The target is ferredoxin from Alcaligenaceae: MQQKRWVEACGTQDVAESAIVERKVDGHEVVLMRQGDRFYAAQAVCPHMDERLCDGLLKKNRLICTKHLWQWDIESGQALGAAEKPLMMYPTRVEGSLVYVGLEPENS

The starting nanobody, numbered sequentially along its chain: QLQLVESGGGLVQAGGSLRLSCTASGSTSVMGWFRQGPGKEREFVAVIDVGDGITYYVDSVKGRFTISRDNAKNTLYLQMNSLKSEDTAVYYCAAHSLSRPGILYWGKGTRVTVSS

Predicted structure:
């Protein structure tokens, strides 16, 4: 049974409401997002083309890439509208004032 | 192949209003506006999802611009109020086709000049 590695990504105060913040978490490029009291993490680069998702927009749990207008539900990574590829999501955990990202074990 | 034809651009005084239109030749899933100012890269302005009507705006136009759509006419609108000189640009309509999702189609643009 493989267990996630929980790696510190940022402080909770580093991600404002509806903000998209890019971080490198143990070599993975991710975006951290906040909607209300929930934090979400996803791949930093649009699965469609080389576009940084930190330049996108976040509203009502939907992330939109502003270059080609692909959309995803950030709870699941499900493609919405015209998007044809899901968004890779990482699990998150908040402990105290810190946000952690769950990564696959090394050598998996 | 989806065709997009913009209209409604022109010269307007700062503080004024202008309404852009974009008629699509086929069914769309998402429609939006981009603009390219002098010496700048094309930038996102606003988008509307055709299915559920959810809209997004770049911060610099929030409260001043309104994106909307007439489904019967297959026409996208951008109502631009309180125009500023920095809104001067060629405005492009963009859309995803329902029949070829994943491909973003572009109009040829309509020029908006805001004079002070």
């Amino acid at each position: 049974m493989q267990q996630k590695r929980w790696v510190e990504a940022c402080g909770t105060q580093d991600v404002a409401e509806s903000a998209i913040v890019e971080r490198k978490v143990d070599g993975h490029e991710v975006v951290l997002m906040r909607q209300g009291d929930r934090f979400y993490a996803a791949q930093a680069v649009c699965p469609h083309m080389d576009e940084r998702l930190c330049d996108g927009l976040l509203k009502k749990n939907r992330l939109i890439c502003t270059k080609h207008l692909w959309q995803w539900d950030i709870e699941s990574g499900q493609a919405l509208g015209a998007a044809e590829k899901p968004l890779m999501m990482y699990p998150t955990r908040v402990e105290g004032s810190l946000v952690y990202v769950g990564l696959e074990p090394e050598n998996s | 192949q989806l065709q997009l034809v913009e209209s409604g651009g022109g010269l307007v005084q700062a503080g004024g209003s202008l309404r852009l239109s974009c008629t699509a030749s086929g069914s769309t899933s998402v429609m939006g506006w981009f603009r390219q100012g002098p010496g700048k890269e094309r930038e996102f302005v606003a988008v509307i999802d055709v299915g559920d009507g959810i809209t997004y705006y770049v911060d610099s136009v929030k409260g001043r611009f309104t994106i909307s759509r007439d489904n019967a006419k297959n026409t996208l609108y951008l109502q631009m109020n309180s125009l500023k000189s920095e809104d001067t640009a060629v405005y492009y309509c963009a859309a995803h086709s329902l029949s070829r999702p994943g491909i973003l189609y572009w109009g040829k643009g309509t020029r908006v000049t805001v004079s002070s």

All structures and effects on binding described here are computed predictions, not measurements.

What does V47Y do in the starting binder?

Prediction: The effect is negative, and the starting design remains the parent, the best design so far. Binder Val47 rests against target Ile64 and Leu69. Tyrosine keeps Leu69 and hydrogen-bonds to target Gln71 but loses Ile64, suggesting that a large ring fits this hydrophobic spot less well.

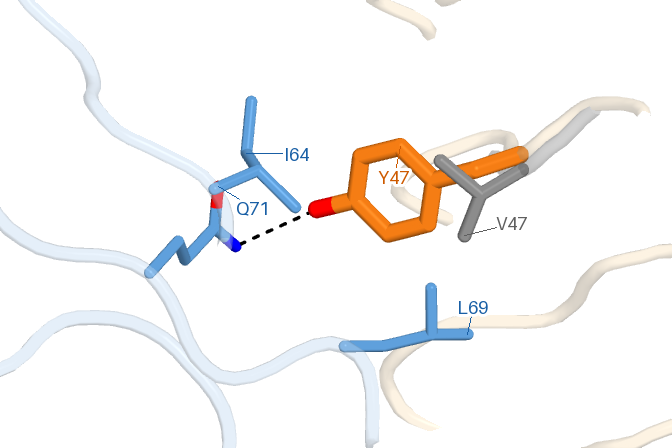
V47Y near target Ile64, Leu69 and Gln71, with the old side chain gray, the new one orange and target residues blue. These views use one predicted model apiece and draw its polar contacts as dashes; a bond that most other predictions lack is treated as absent in the text.

What happens with H96R and R100P together?

Prediction: The effect is neutral, so neither is kept. Binder Arg96 preserves histidine's hydrogen bond to the backbone of target His68, exchanging contact with Ala82 for His68 and Trp70. Binder position 100 has no lasting contact as either residue.

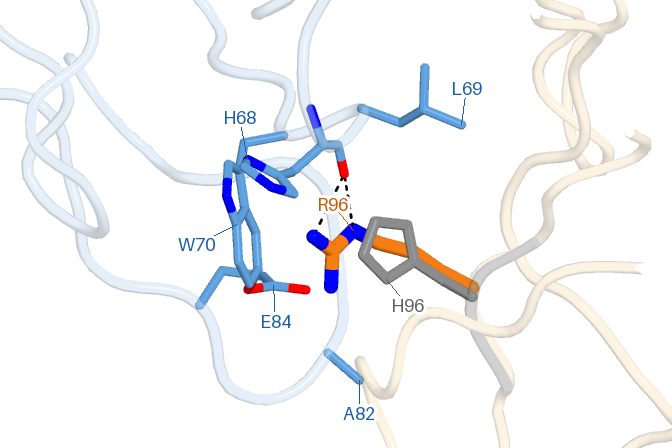
H96R beside target His68, Leu69, Trp70, Ala82 and Glu84.

How does P101L fare?

Prediction: There is essentially no change, and the parent stays. Binder Pro101 only grazes target Ala82 and Glu84. Leucine settles against both, and binder Gly102 gains a backbone-to-backbone hydrogen bond with Ala82. The contacts do not explain why this brings no benefit.

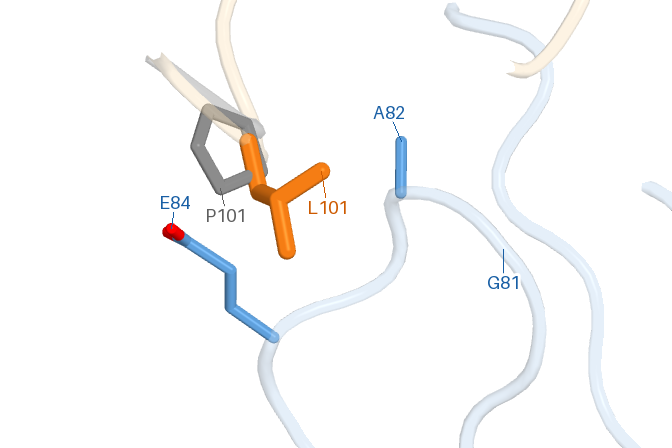
P101L beside target Gly81, Ala82 and Glu84.

What about Y56F with R100P?

Prediction: The effect is positive, and both enter the parent. Binder Tyr56 lies against target Leu57, Lys59 and Ile64, and phenylalanine adds Leu58 and Arg62. Dropping the hydroxyl may let the ring sit more snugly on these strands. Binder Pro100 still has no stable contact, making Phe56 the likelier contributor, though it is not tested alone.

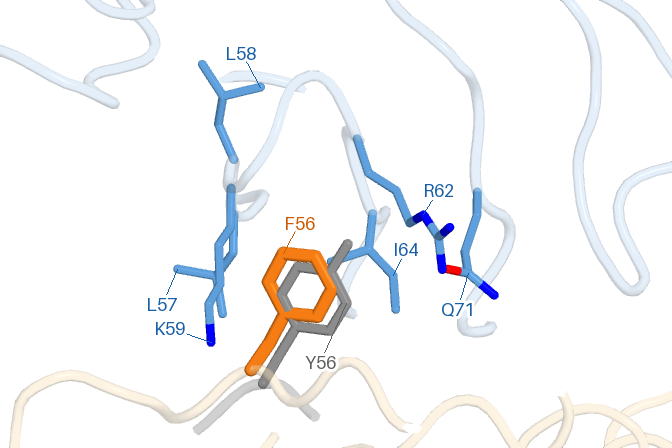
Y56F among target Leu57, Leu58, Lys59, Arg62, Ile64 and Gln71.

What does F56E do to this parent?

Prediction: It has a large negative effect and is discarded. Glutamate keeps only target Lys59 and Ile64 from the ring's contacts. Binder Asp49 also loses its salt bridge to target Arg62 and hydrogen bond to Gln71, while binder Thr55 loses its backbone hydrogen bond to Lys59. Despite the nearby positive charges, this patch seems to prefer a broad nonpolar partner.

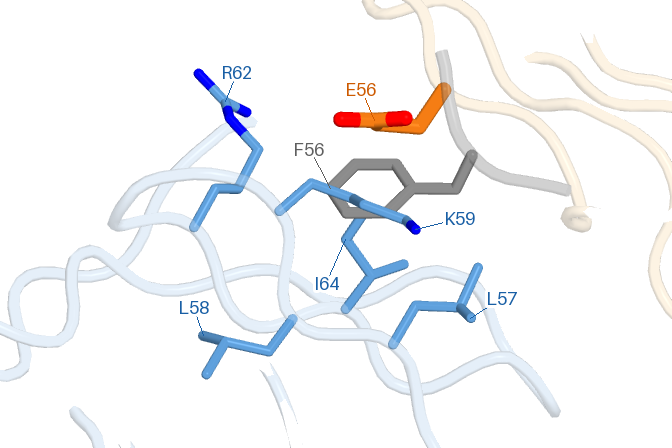
F56E among target Leu57, Leu58, Lys59, Arg62 and Ile64.

How do F56L and G102R perform together?

Prediction: The pair comes out negative, leaving the parent unchanged. Of phenylalanine's partners, binder Leu56 retains only target Leu57. Binder Arg102 reaches target Ala82, which glycine only skimmed, and binder Asp49 loses its bond to target Gln71. Hydrophobicity alone may be insufficient at position 56, although either substitution could be responsible.

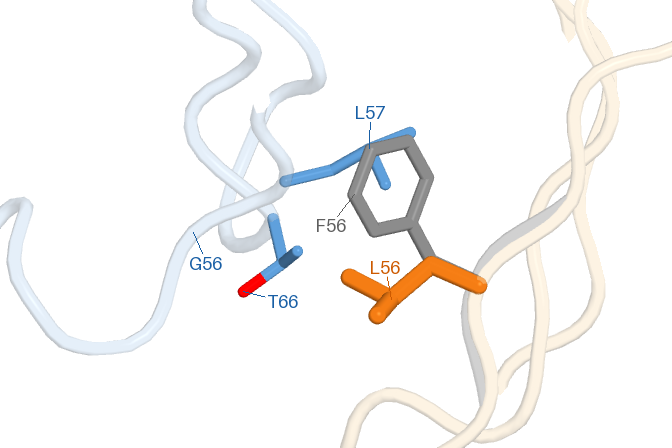
F56L near target Gly56, Leu57 and Thr66, with the old binder laid onto the new pose.

What follows from S29R and P101E?

Prediction: The design is about level with the parent, which stays. Binder Arg29 firms up serine's faint contact with target Ala82, while binder Glu101, like proline, hardly meets the target. Binder Val30 gains target Gly81, but binder Asp49 loses its bond to target Gln71, so the changes may offset each other.

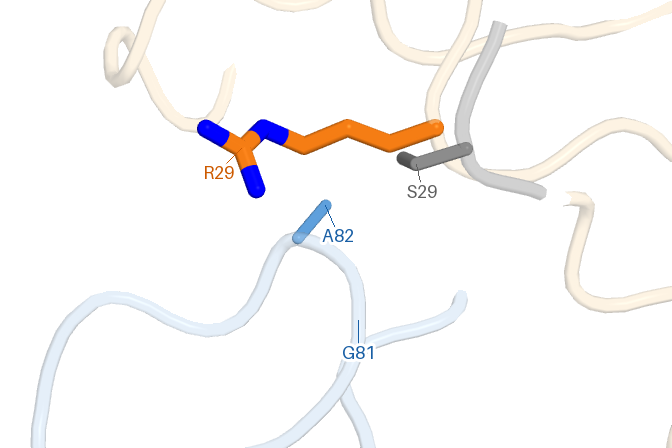
S29R beside target Gly81 and Ala82.

What if V47A is paired with I54Q?

Prediction: The effect is neutral, and neither is carried forward. The shorter binder Ala47 largely withdraws from target Ile64 and Leu69, and binder Phe56 loses target Leu58. Binder position 54, previously marginal, now hydrogen-bonds to the backbone of target Lys59 and leans on Arg62, perhaps compensating.

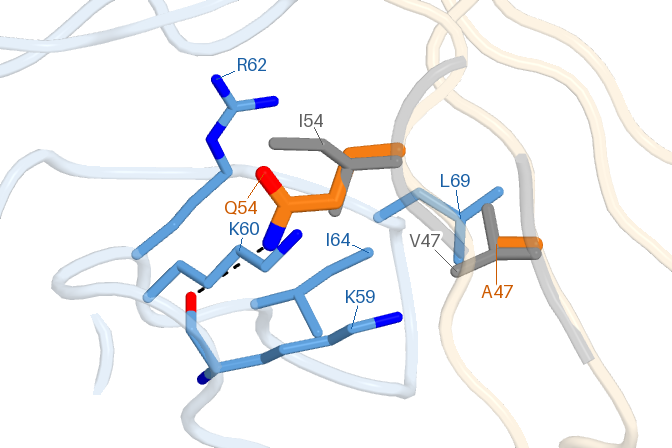
I54Q and V47A near target Lys59, Lys60, Arg62, Ile64 and Leu69.

How does H96R fare alongside G102S?

Prediction: A positive effect makes this the new parent. Binder Arg96 keeps the hydrogen bond to the backbone of target His68 and trades Ala82 for Trp70. Binder Ser102 rests against target Glu84, which glycine only brushed. Since H96R was neutral with R100P, the gain may depend on serine or on the combination.

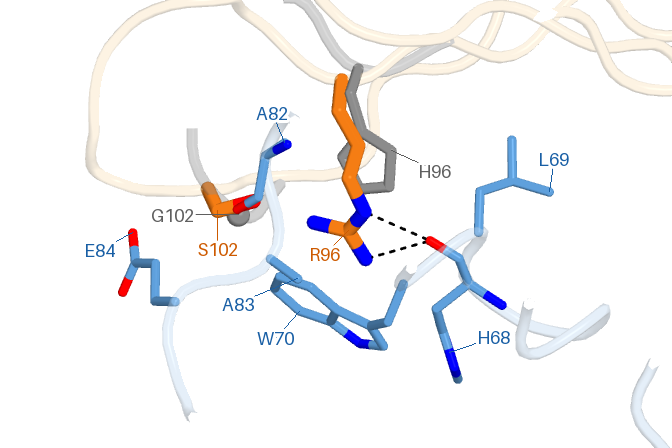
H96R and G102S near target His68, Trp70, Ala82 and Glu84.

What do R96T and S102Y do at those same positions?

Prediction: The effect is strongly negative, and both are dropped. Binder Thr96 touches target Ala82 but loses the His68 bond and Trp70, probably because it is too short. Binder Val47 also loses target Ile64. Binder Tyr102 adds Ala82 and a backbone hydrogen bond with target Glu84, yet these do not rescue the pair.

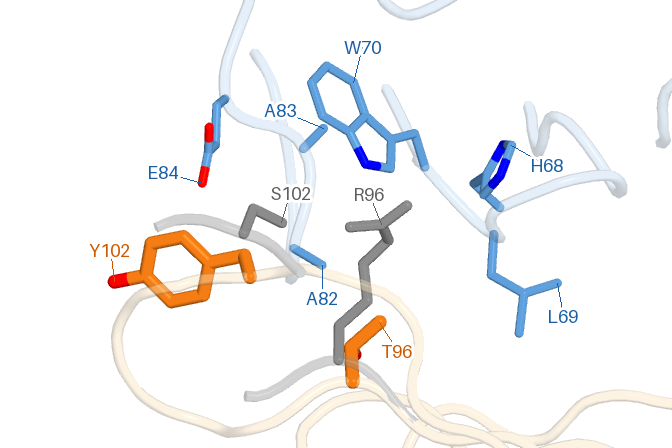
R96T and S102Y near target His68, Trp70, Ala82 and Glu84.

What is the effect of D49Y?

Prediction: It is positive, and Tyr49 joins the parent. Binder Asp49 formed a salt bridge with target Arg62 and a hydrogen bond to Gln71. Tyrosine instead lies against target Ile64 and Gln71 and hydrogen-bonds to the backbone of Leu69. Binder Ile54 gains target Lys59 and Arg62, while binder Val47 and Leu104 lose Ile64 and Leu69, respectively. A ring that covers nonpolar surface and anchors its hydroxyl appears to be worth more here than the charge pair.

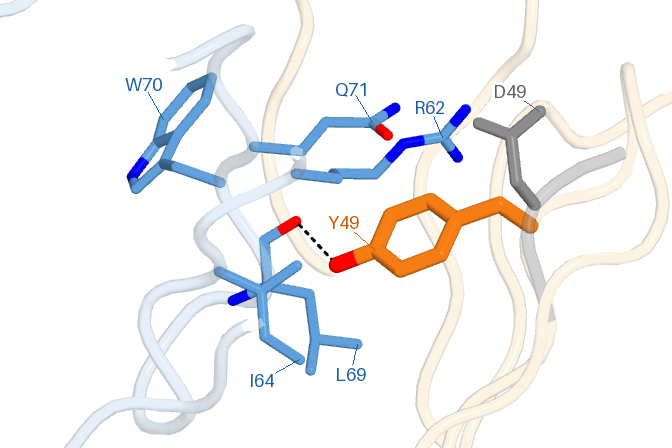
D49Y among target Arg62, Ile64, Leu69, Trp70 and Gln71.

How does Y49T compare?

Prediction: This substitution has a negative effect, so tyrosine stays. Binder Thr49 scarcely reaches target Ile64 and Gln71 and loses the Leu69 backbone bond. Among other shifts, binder Phe34, Phe44 and Phe56 lose target Lys67, Leu69 and Arg62, respectively. Threonine offers a hydroxyl too, but apparently lacks the necessary reach and surface.

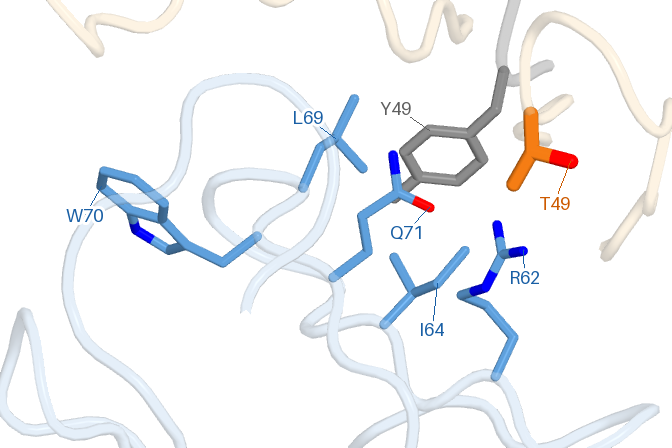
Y49T among target Arg62, Ile64, Leu69, Trp70 and Gln71.

What happens when F56Y and R96H restore two starting residues?

Prediction: The result is negative, and the parent stands. Binder Tyr56 replaces close packing against target Arg62 with a hydrogen bond to its backbone, and binder Ile54 loses Arg62. Binder His96 keeps the bond to target His68 but swaps Trp70 for Ala82. This fits a preference for phenylalanine at 56, without separating the two substitutions.

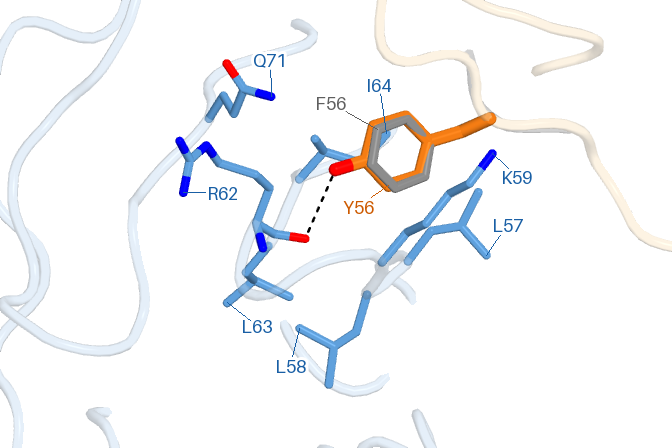
F56Y among target Leu57, Leu58, Lys59, Arg62 and Ile64.

What about F56V with S102D?

Prediction: A large negative effect rules the pair out. Binder Val56 holds target Leu57, Lys59 and Ile64 but gives up Leu58 and Arg62, and binder Ile54 loses Lys59. Binder Ser102 is only loosely engaged in this parent, whereas aspartate contacts target Ala82 and bonds to the backbone of Ala83. The missing ring is a plausible cause, as is a negative charge near target Glu84.

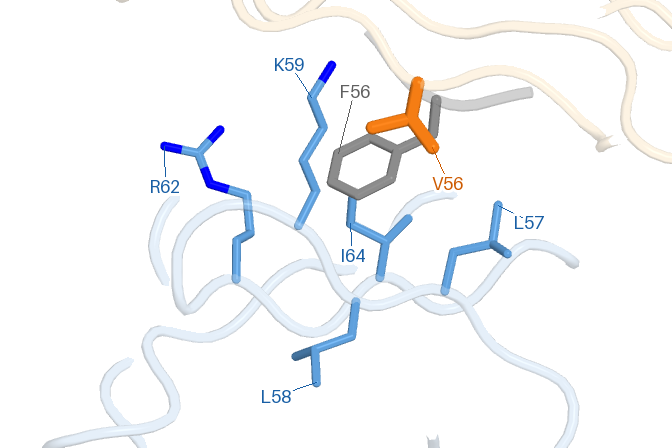
F56V among target Leu57, Leu58, Lys59, Arg62 and Ile64.

What comes of R96H together with S102G?

Prediction: Little changes, so the parent keeps Arg96 and Ser102. Binder His96 maintains the backbone bond to target His68 and touches Leu69 and Trp70, while binder Gly102 remains peripheral. Binder Pro101 gains target Ala82, and binder Ile54 loses target Lys59. The earlier advantage of arginine and serine thus seems to depend on context, perhaps because histidine reaches Trp70 here too.

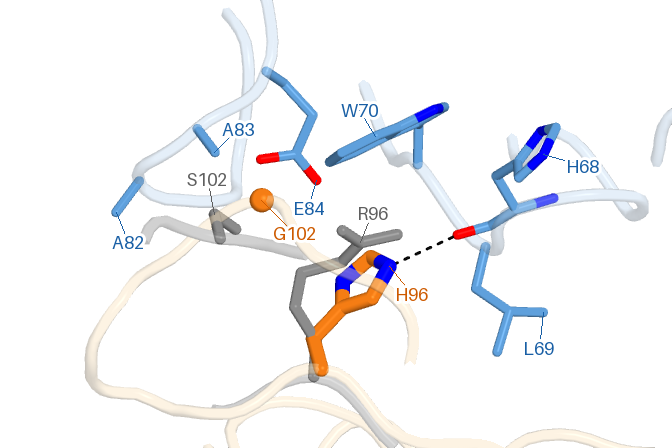
R96H and S102G near target His68, Leu69, Trp70, Ala82, Ala83 and Glu84.

How does the binder respond to Y49S and I54S?

Prediction: The effect is strongly negative, and neither is kept. Binder Ser49 hydrogen-bonds to target Gln71 but loses the ring's packing and the Leu69 backbone bond. Binder Ile54 lay across target Lys59, Lys60 and Arg62, whereas serine only brushes Arg62. Binder Val47 regains target Ile64, but the two small polar residues probably leave too much surface uncovered.

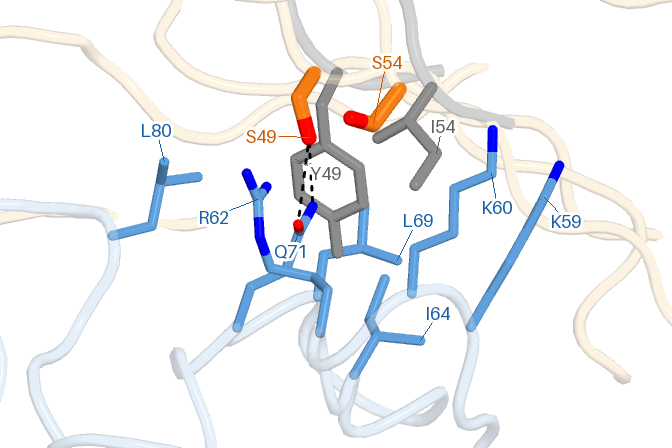
Y49S and I54S near target Lys59, Lys60, Arg62, Ile64, Leu69 and Gln71.

The best design carries D49Y, Y56F, H96R, R100P and G102S. Their combined predicted effect relative to the start is large and positive, and the interface is modelled with confidence.

Its sequence is: QLQLVESGGGLVQAGGSLRLSCTASGSTSVMGWFRQGPGKEREFVAVIYVGDGITFYVDSVKGRFTISRDNAKNTLYLQMNSLKSEDTAVYYCAARSLSPPSILYWGKGTRVTVSS

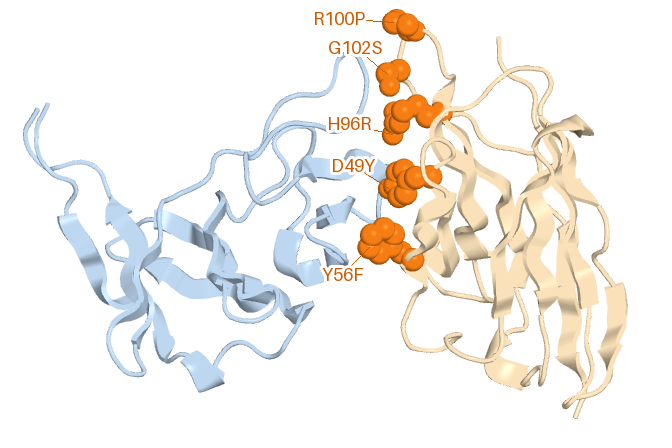
The final complex, with the target pale blue, the binder pale orange and side chains that differ from the start as orange spheres.

The predictions favor a binder that covers the target's strands with aromatic and other nonpolar side chains. Phenylalanine at binder position 56 spans target Leu57, Leu58, Lys59, Arg62 and Ile64. Tyrosine at 49 covers target Ile64 and Gln71 while bonding to the Leu69 backbone. Position 96 appears to need a hydrogen-bond donor that reaches the backbone of target His68, as arginine and histidine both do.

Around these, binder Val30, Phe34, Phe44 and Val47 gather on target Leu69, and binder Ile54 lies along target Lys59, Lys60 and Arg62. Binder Asp52 forms a salt bridge with target Arg62, binder Thr55 makes a backbone hydrogen bond with target Lys59, and binder Leu104 meets target His68, though these three are never varied.

The predictions argue against glutamate or aliphatic replacements at 56, small polar residues at 49, tyrosine at 47 and probably a short side chain at 96, with the caution that several of these are tried only in pairs. Extra contacts around target Ala82 and Glu84 bring no consistent predicted benefit.